A phenylalanine in a loop just beyond a β-strand was the landmark of this site on the target, a bacterial ChsH2 C-terminal OB-fold domain-containing protein.

Target sequence: MSESAEAKGPLPVVDWLKGAGSDDPYLEGHKCGGCGAIYLGERSTCSSCGAREGIEATRLSSSGKLYSFCVVHRSFPGIEVPYISAIVDLDGGGTIKGNLINIEPDPEKIEFDMPVDVVFADALGRKDKDGNSYISYFFQPAA

Starting minibinder, 73 residues: QEKQERKKQKFKEAFEKFEQEVKELDPGGDRPFFEFPFFDFYFNQPLPDDFSFYFKFYFKKDGNRIEVEIEFN

The two are predicted to dock like this:
């Protein structure tokens, strides 16, 4: 293995992917203690119930159900097609968009409400200008 | 340079129109609309002259599977 590159560890593809490069990466949401609504960005006011405090960071579930999906047949250069882009309702709250992998990209084989897991992996070879890799999240059929 | 900006604007307008049409059929509540992986990263880069985009969007409404298609050339 080469040791010549100075590693900074993988960068997260989004601010709310926490623990990039650790043993325990996860997605962070912000949950209203009053009604349970979950947001991906920080909030001072809950848009669902109107609470003005008690909206705190929380670790989102690593499982959910498929809400809707898109099969992409032509895309940016270097992106392997076809692939599935999904909207997933996480167990316990929160809705996240991301790629659904490890399943054939045939719409007749993808079922709405199918259980999925959140997994973390290299962001398809993406690098920043300094050569740092990225870690992203993906969905896959539940084990 | 100007050609790049025009192409990006046309794609953005087509995608926004598509998004609006889908949301009229299935508002999805507060759910995010589909974005493709690394969309912002790639969209901030020059697009190739032969860039095209083609996808089919699927959602459930009243027990029926709905398909909506967009193609950009």
């Amino acid at each position: 293995m080469s040791e010549s590159a100075e590693a900074k560890g993988p960068l997260p593809v989004v601010d709310w992917l926490k623990g990039a490069g650790s043993d325990d990466p996860y997605l962070e949401g912000h949950k209203c203690g009053g009604c349970g609504a979950i947001y991906l960005g920080e909030r001072s006011t809950c848009s669902s119930c109107g609470a003005r405090e008690g909206i705190e960071a929380t670790r989102l579930s690593s499982s959910g159900k498929l809400y809707s999906f898109c099969v992409v047949h032509r895309s940016f250069p270097g992106i392997e097609v076809p692939y599935i882009s999904a909207i997933v309702d996480l167990d316990g709250g929160g809705t996240i968009k991301g790629n659904l992998i490890n399943i054939e990209p045939d719409p007749e084989k993808i079922e709405f409400d199918m259980p999925v897991d959140v997994v973390f992996a290299d962001a398809l070879g993406r690098k920043d200008k300094d050569g740092n890799s990225y870690i992203s999240y993906f969905f896959q059929p539940a084990a | 340079q100007e050609k790049q900006e025009r192409k990006k604007q046309k794609f953005k307008e087509a995608f926004e129109k598509f998004e609006q049409e889908v949301k009229e059929l299935d508002p999805g509540g507060d759910r995010p609309f589909f974005e493709f992986p690394f969309f912002d990263f790639y969209f901030n880069q020059p697009l190739p002259d032969d860039f095209s985009f083609y996808f089919k969007f699927y959602f459930k409404k009243d027990g029926n599977r709905i398909e909506v298609e967009i193609e950009f050339n």

The interfaces were all computer models, and every effect on binding was predicted from them, with nothing measured.

At the start, the binder's first strand paired with the target backbone between Phe69 and Arg74. Its second helix and the following loop gathered hydrophobic side chains around that target phenylalanine, Phe76, while salt bridges reached the target's Arg74, Asp89, Lys97 and Asp113. All swaps were in the binder, and each mutant was built on and compared with the baseline, the best design so far.

After Phe36→Asp, Pro48→Leu and Phe59→Asn, predicted affinity was higher. Loop residue 36 traded packing against target Val72 for a salt bridge with Lys97, a natural partner for a carboxylate. Loop residue 48 let go of target Pro77, and strand residue 59 still only grazed the target. The salt bridge was a plausible source of the gain, though this mutant could not separate the swaps. All three were carried forward.

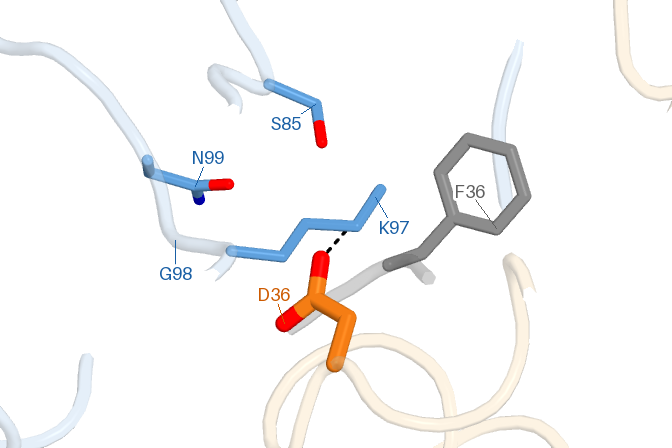
Phe36→Asp near target Ser85, Lys97 and Asn99, with the old binder overlaid on the new pose, the old side chain gray, the new one orange and target residues blue. Each close-up shows one of several predicted models, with close polar atoms joined by dashes; the text goes by what most predictions agree on, which may be fewer bonds.

For Tyr42→Pro, the computed verdict was a large loss. From the second helix, the tyrosine had touched target Phe76 and Ile79; proline kept only Phe76, and the binder shifted. Proline lacks both the aromatic ring and the amide hydrogen a helix uses, so packing and helix geometry may both have suffered.

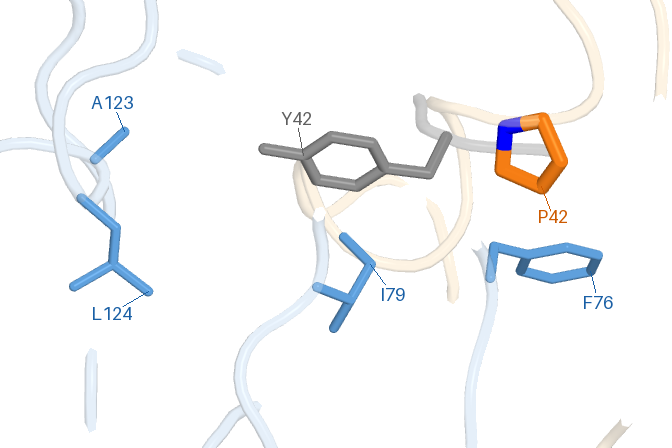
Tyr42→Pro beside target Phe76, Ile79 and Leu124.

Judged against the baseline, Asp26→Tyr, Phe38→Trp and Glu69→Asp gave much weaker predicted binding. Loop residue 26 lost its hydrogen bond to target Tyr67, and the shorter acid on the second strand lost the salt bridge to target Arg74. In the helix, the bulkier Trp38 kept target Leu124 but left Ile79 and Tyr83 for a patch including Asn99 and Phe138. Any of these could have contributed.

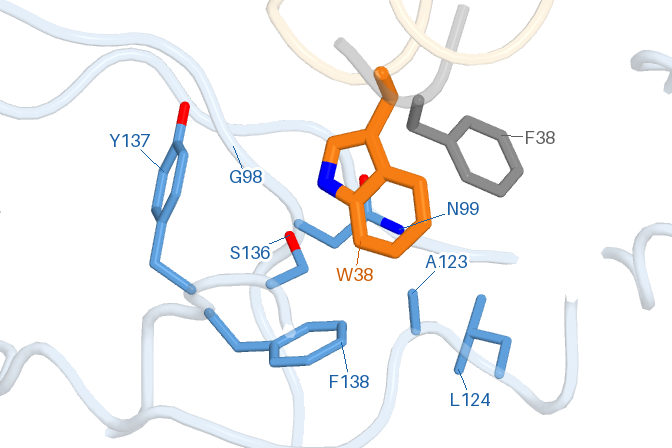
Phe38→Trp among target Asn99, Ala123, Leu124, Ser136 and Phe138.

After Asp26→Lys alone, modelled affinity was lower. The lysine lay against target Tyr67 and Thr95 and formed a salt bridge with Asp89, but the hydrogen bond to Tyr67 went, the pose moved, and binder Arg31 came off Thr95. Perhaps the lysine crowded a spot the arginine already served.

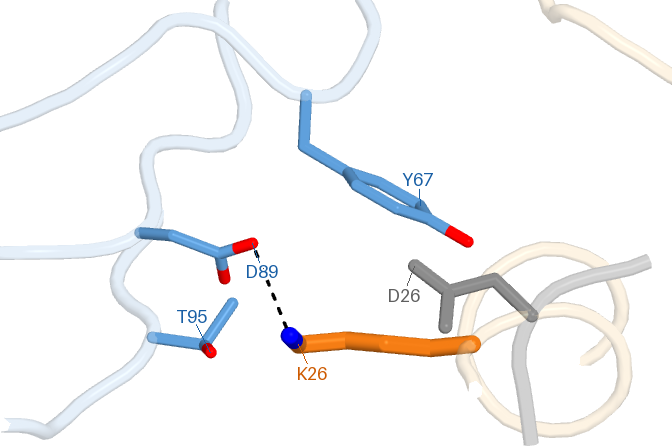
Asp26→Lys near target Tyr67, Asp89 and Thr95, with the old binder overlaid on the new pose.

Phe39→Ile came out as a predicted loss. This helix phenylalanine had rested on target Phe76, whereas isoleucine found no lasting contact, and neighbouring Phe38 slipped off target Ile79 and Tyr83. A short, branched side chain probably could not stand in for ring-to-ring packing.

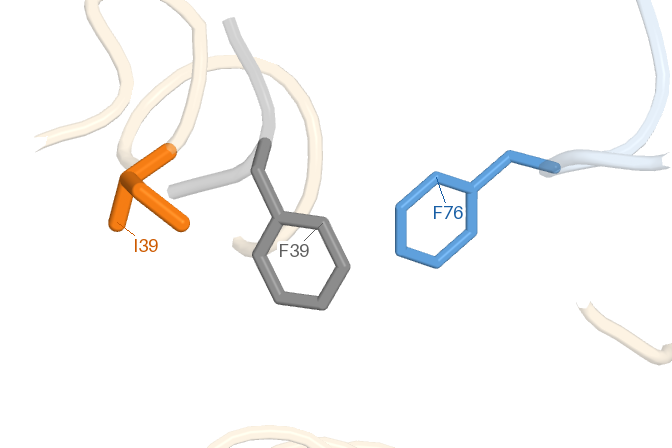
Phe39→Ile beside target Phe76.

Relative to the baseline, Asn59→Phe improved predicted binding and was kept, restoring the starting residue. Either side chain only brushed target Ser68 and Phe112, so direct contact did not explain the gain. Binder Arg65 picked up hydrogen bonds to the backbone of target Pro107 and Ile110; possibly phenylalanine, a better strand former than asparagine, steadied this part of the sheet.

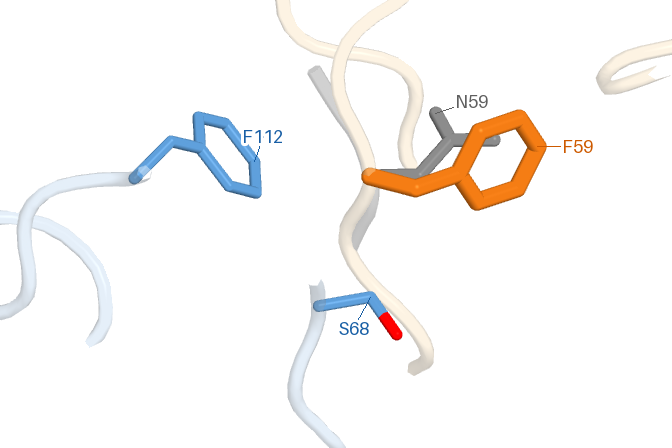
Asn59→Phe near target Ser68 and Phe112.

After Phe39→Leu, expected affinity was lower. Leucine still touched target Phe76, so the contacts offered no clear cause. With isoleucine also falling short, the likeliest reading was that this position preferred a flat aromatic face to an aliphatic one.

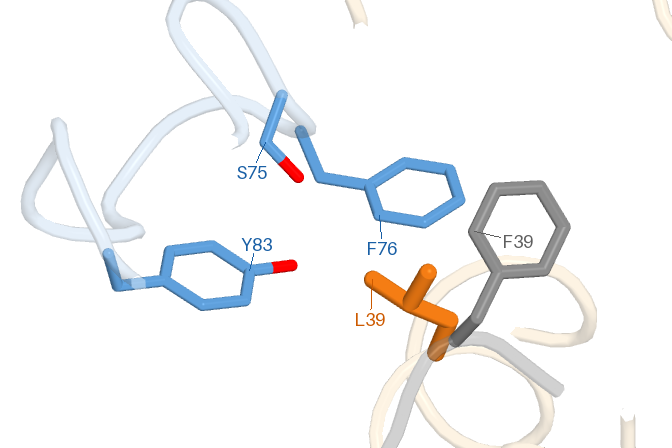
Phe39→Leu near target Ser75, Phe76 and Tyr83.

The prediction for Phe51→Asp with Lys60→Glu was a large loss. Strand residue 60 stayed against target Phe112 but lost its salt bridge to Asp113, now setting acid near acid. Asp51 touched target Pro77, bringing charge into a hydrophobic cluster, and binder Phe39 and Leu48 came off target Phe76. Both swaps looked chemically unfavorable, and their shares remained unknown.

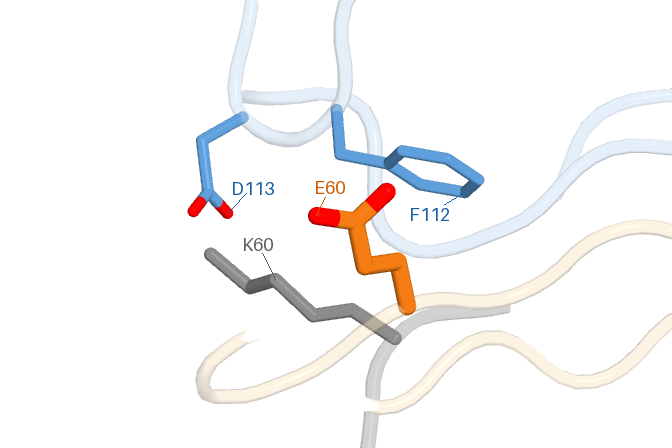
Lys60→Glu beside target Phe112 and Asp113.

Compared with the baseline, Tyr42→Asn with Tyr58→His greatly diminished computed binding. Asn42, like the earlier proline, held target Phe76 but missed Ile79. On the first strand, His58 kept the backbone pairing with target Phe69 and added a hydrogen bond to Ser68, yet lost Val71 and Pro107. The smaller, more polar residues probably covered too little hydrophobic surface.

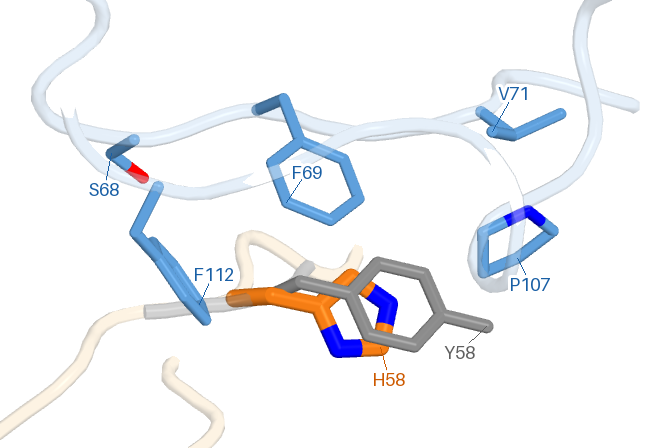
Tyr58→His among target Ser68, Phe69, Val71, Pro107 and Phe112.

After Phe41→Pro, predicted affinity fell. The ring had lain against target Arg126; proline instead touched target Val13 and made a backbone hydrogen bond to Arg126. Nearby, binder Asp36 lost its salt bridge to target Lys97, and binder Pro37 and Phe38 lost some packing, suggesting that proline had disturbed the helix.

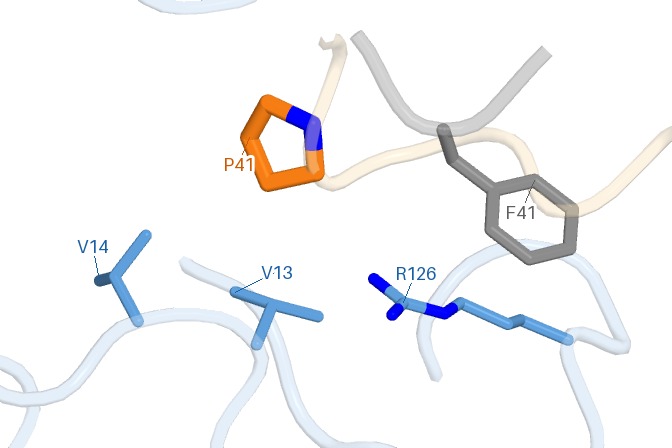
Phe41→Pro near target Val13, Val14 and Arg126, with the old binder overlaid on the new pose.

For Tyr58→Arg, the modelled verdict was a heavy loss. Tyrosine had paired with the backbone of target Phe69 and nestled among Phe69, Val71, Pro107 and Phe112. The mutant could not be placed reliably, so its contacts were unknown, but a flexible, charged side chain seemed a poor match for so nonpolar a patch.

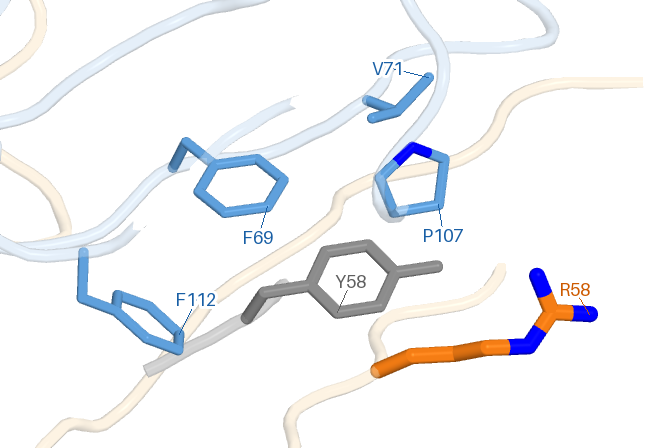
Tyr58→Arg overlaid on the earlier pose, with target Phe69, Val71, Pro107 and Phe112.

Against the baseline, Phe53→Asn sharply weakened predicted binding. The phenylalanine, at the start of the first strand, had pressed against target Ser75 and Phe76. Here too the model settled on no trustworthy arrangement. The ring may have anchored the junction between the paired strand and the hydrophobic cluster, a job ill suited to a small amide.

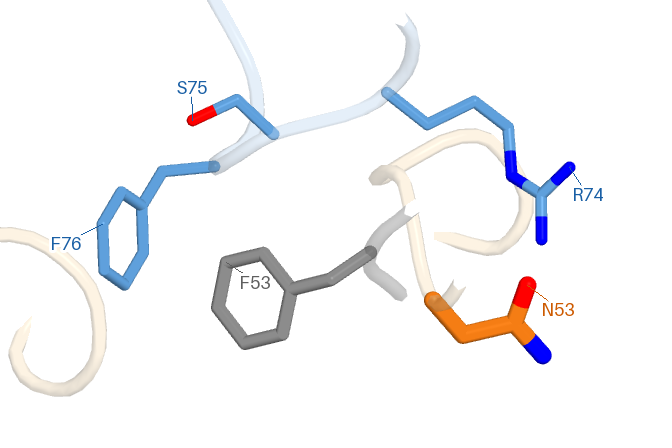
Phe53→Asn overlaid on the earlier pose, with target Arg74, Ser75 and Phe76.

After Gly29→Phe and Ile70→Phe, computed affinity was higher, and both joined the baseline. Where glycine had made no stable contact, Phe29 reached from its loop to target Tyr67, although binder Asp26 lost its hydrogen bond there. Residue 70, on the second strand, stayed clear of the target. The new aromatic contact was the simpler explanation, but Phe70 might have helped within the binder's fold.

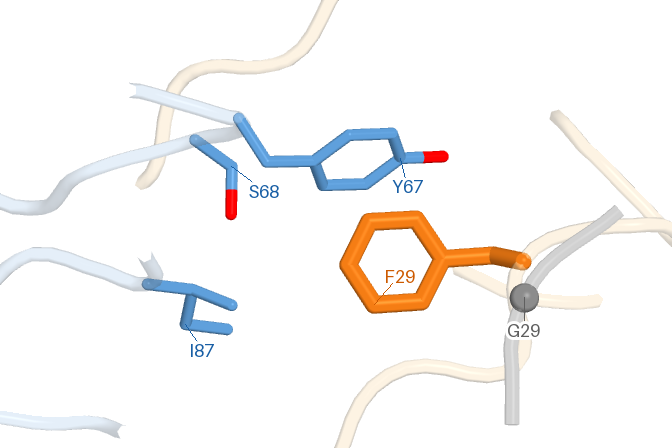
Gly29→Phe near target Tyr67, Ser68 and Ile87.

Phe33→Trp with Asn73→Gln was predicted to be neutral, and the baseline stood. Either ring at loop position 33 merely skimmed target Lys97. The binder's last residue lost its hydrogen bond to target Arg74, which suggested that this bond was worth little, as is common at a chain end.

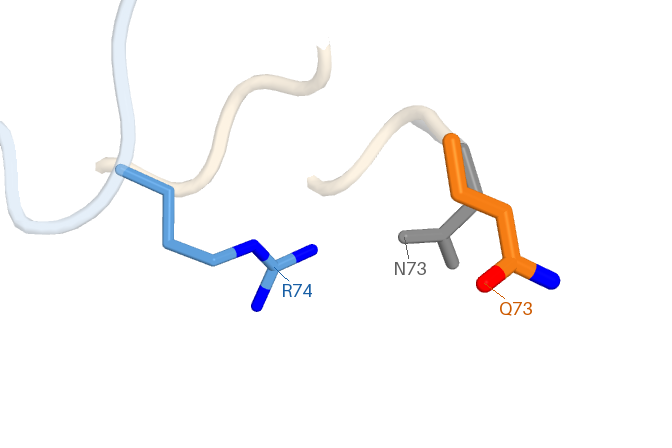
Asn73→Gln beside target Arg74.

Judged against the baseline, Leu48→Pro strengthened modelled binding and was carried forward. Leucine had hardly reached the target, whereas the restored proline sat on Pro77, and binder Leu47 and Phe51 closed onto target Phe76. Proline's rigidity, apparently unwelcome at helix positions 41 and 42, probably helped shape this loop.

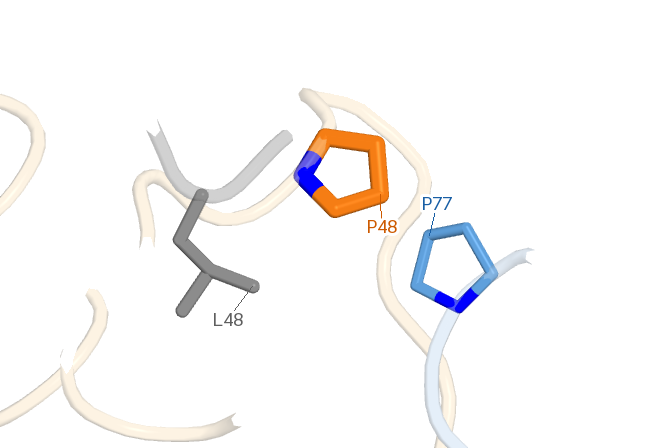
Leu48→Pro beside target Pro77, with the old binder overlaid on the new pose.

After Phe43→Ser, Tyr54→Phe and Phe57→Trp, predicted affinity was lower. Ser43 in the helix still touched target Phe76, though binder Leu47 no longer did. On the strand, Phe54 preserved the contacts with target His73 and Arg74, while Trp57 gained a hydrogen bond to target Ser68 and lost Phe69. Thinner packing around Phe76 or along the strand could have been responsible.

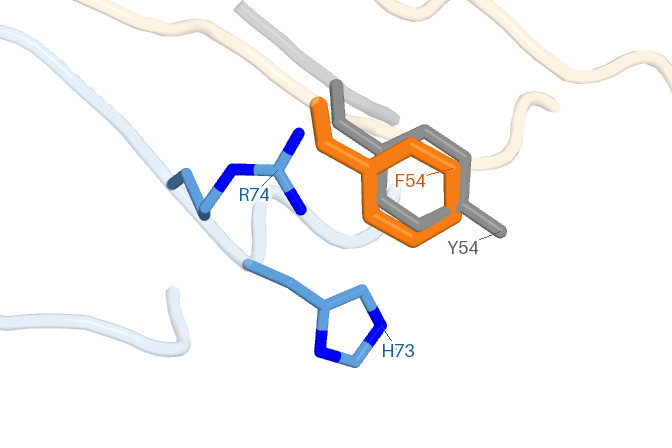
Tyr54→Phe beside target His73 and Arg74.

The computed verdict on Phe33→Ala was neutral, and it was not kept. Removing the ring cost only a glancing contact with target Lys97. Since the tryptophan mutant had also made little difference, size seemed unimportant here.

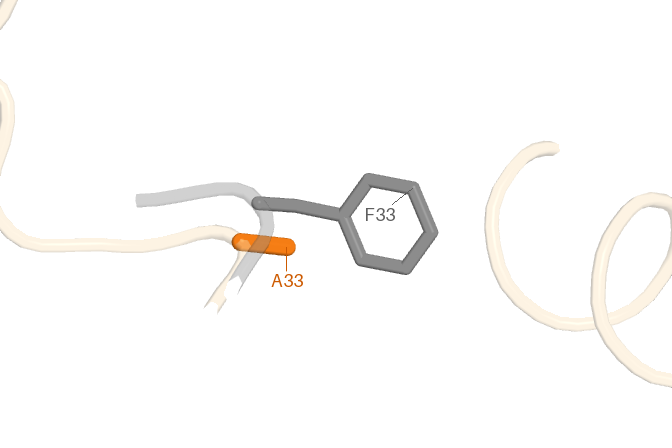
Phe33→Ala, with no target residue near enough to be drawn.

Set against the baseline, Arg31→Tyr, Lys60→Arg and Asn73→Thr left predicted binding about the same and were not adopted. Tyr31 in the loop gave up target Tyr67, Thr95 and the salt bridge to Asp89, lying against Ile87 and Lys97. Arg60 preserved the bridge to target Asp113, consistent with a preference for positive charge, while Thr73 lost the hydrogen bond to target Arg74. Opposing effects could have cancelled.

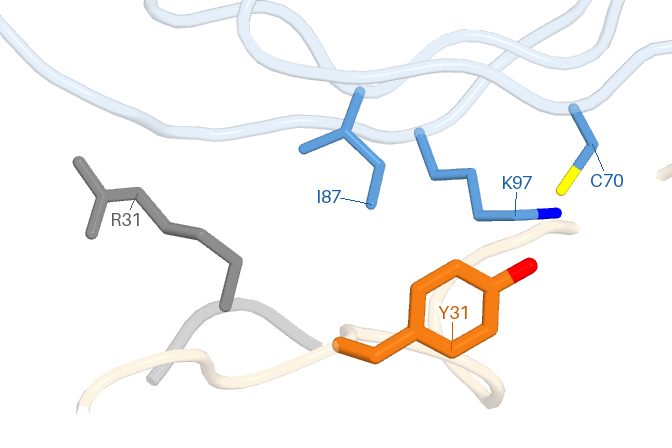
Arg31→Tyr near target Cys70, Ile87 and Lys97, with the old binder overlaid on the new pose.

After Glu71→Met, expected affinity was essentially unchanged, and the glutamate stayed. From the second strand it had formed a salt bridge with target Arg74, which methionine scarcely touched. That ion pair may have done little more than repay the cost of shedding water.

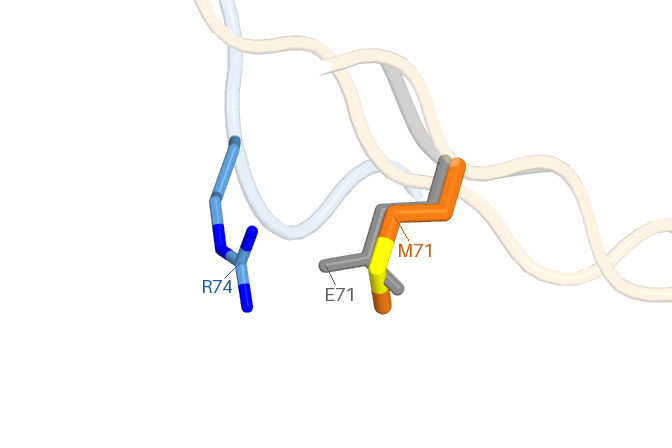
Glu71→Met beside target Arg74.

The best design overall was the baseline reached with Leu48→Pro. It differed from the start by Gly29→Phe, Phe36→Asp and Ile70→Phe, had a confidently modelled interface, and was predicted to bind far better.

Its sequence: QEKQERKKQKFKEAFEKFEQEVKELDPGFDRPFFEDPFFDFYFNQPLPDDFSFYFKFYFKKDGNRIEVEFEFN

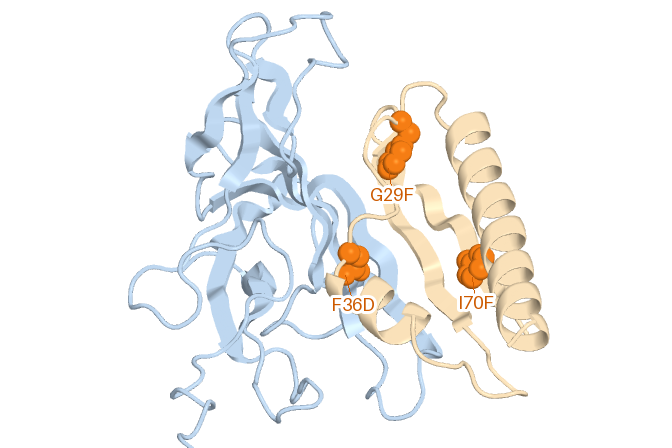
The whole final complex, with the target pale blue, the binder pale orange and the side chains that differ from the start as orange spheres.

Taken together, the predictions favored a binder that paired a strand with target residues 69 to 74 and flanked that pairing with rings: Phe53 against target Phe76, and Tyr58 in the nonpolar patch of target Phe69, Pro107 and Phe112. Around the target's Phe76 loop they favored aromatic residues at binder positions 39 and 42, and proline at 48. With less certainty, because the swaps came in groups, they favored an acid at 36 facing target Lys97, a base at 60 facing target Asp113, and a ring at 29 on target Tyr67. Binder positions 33, 71 and 73 appeared tolerant.

The predictions argued against proline at 41 or 42, aliphatic replacements at 39, lysine at 26, and small polar or charged residues in place of the rings at 42, 53 and 58. An extra hydrogen bond or salt bridge did not ensure a predicted gain when the surrounding packing was disturbed.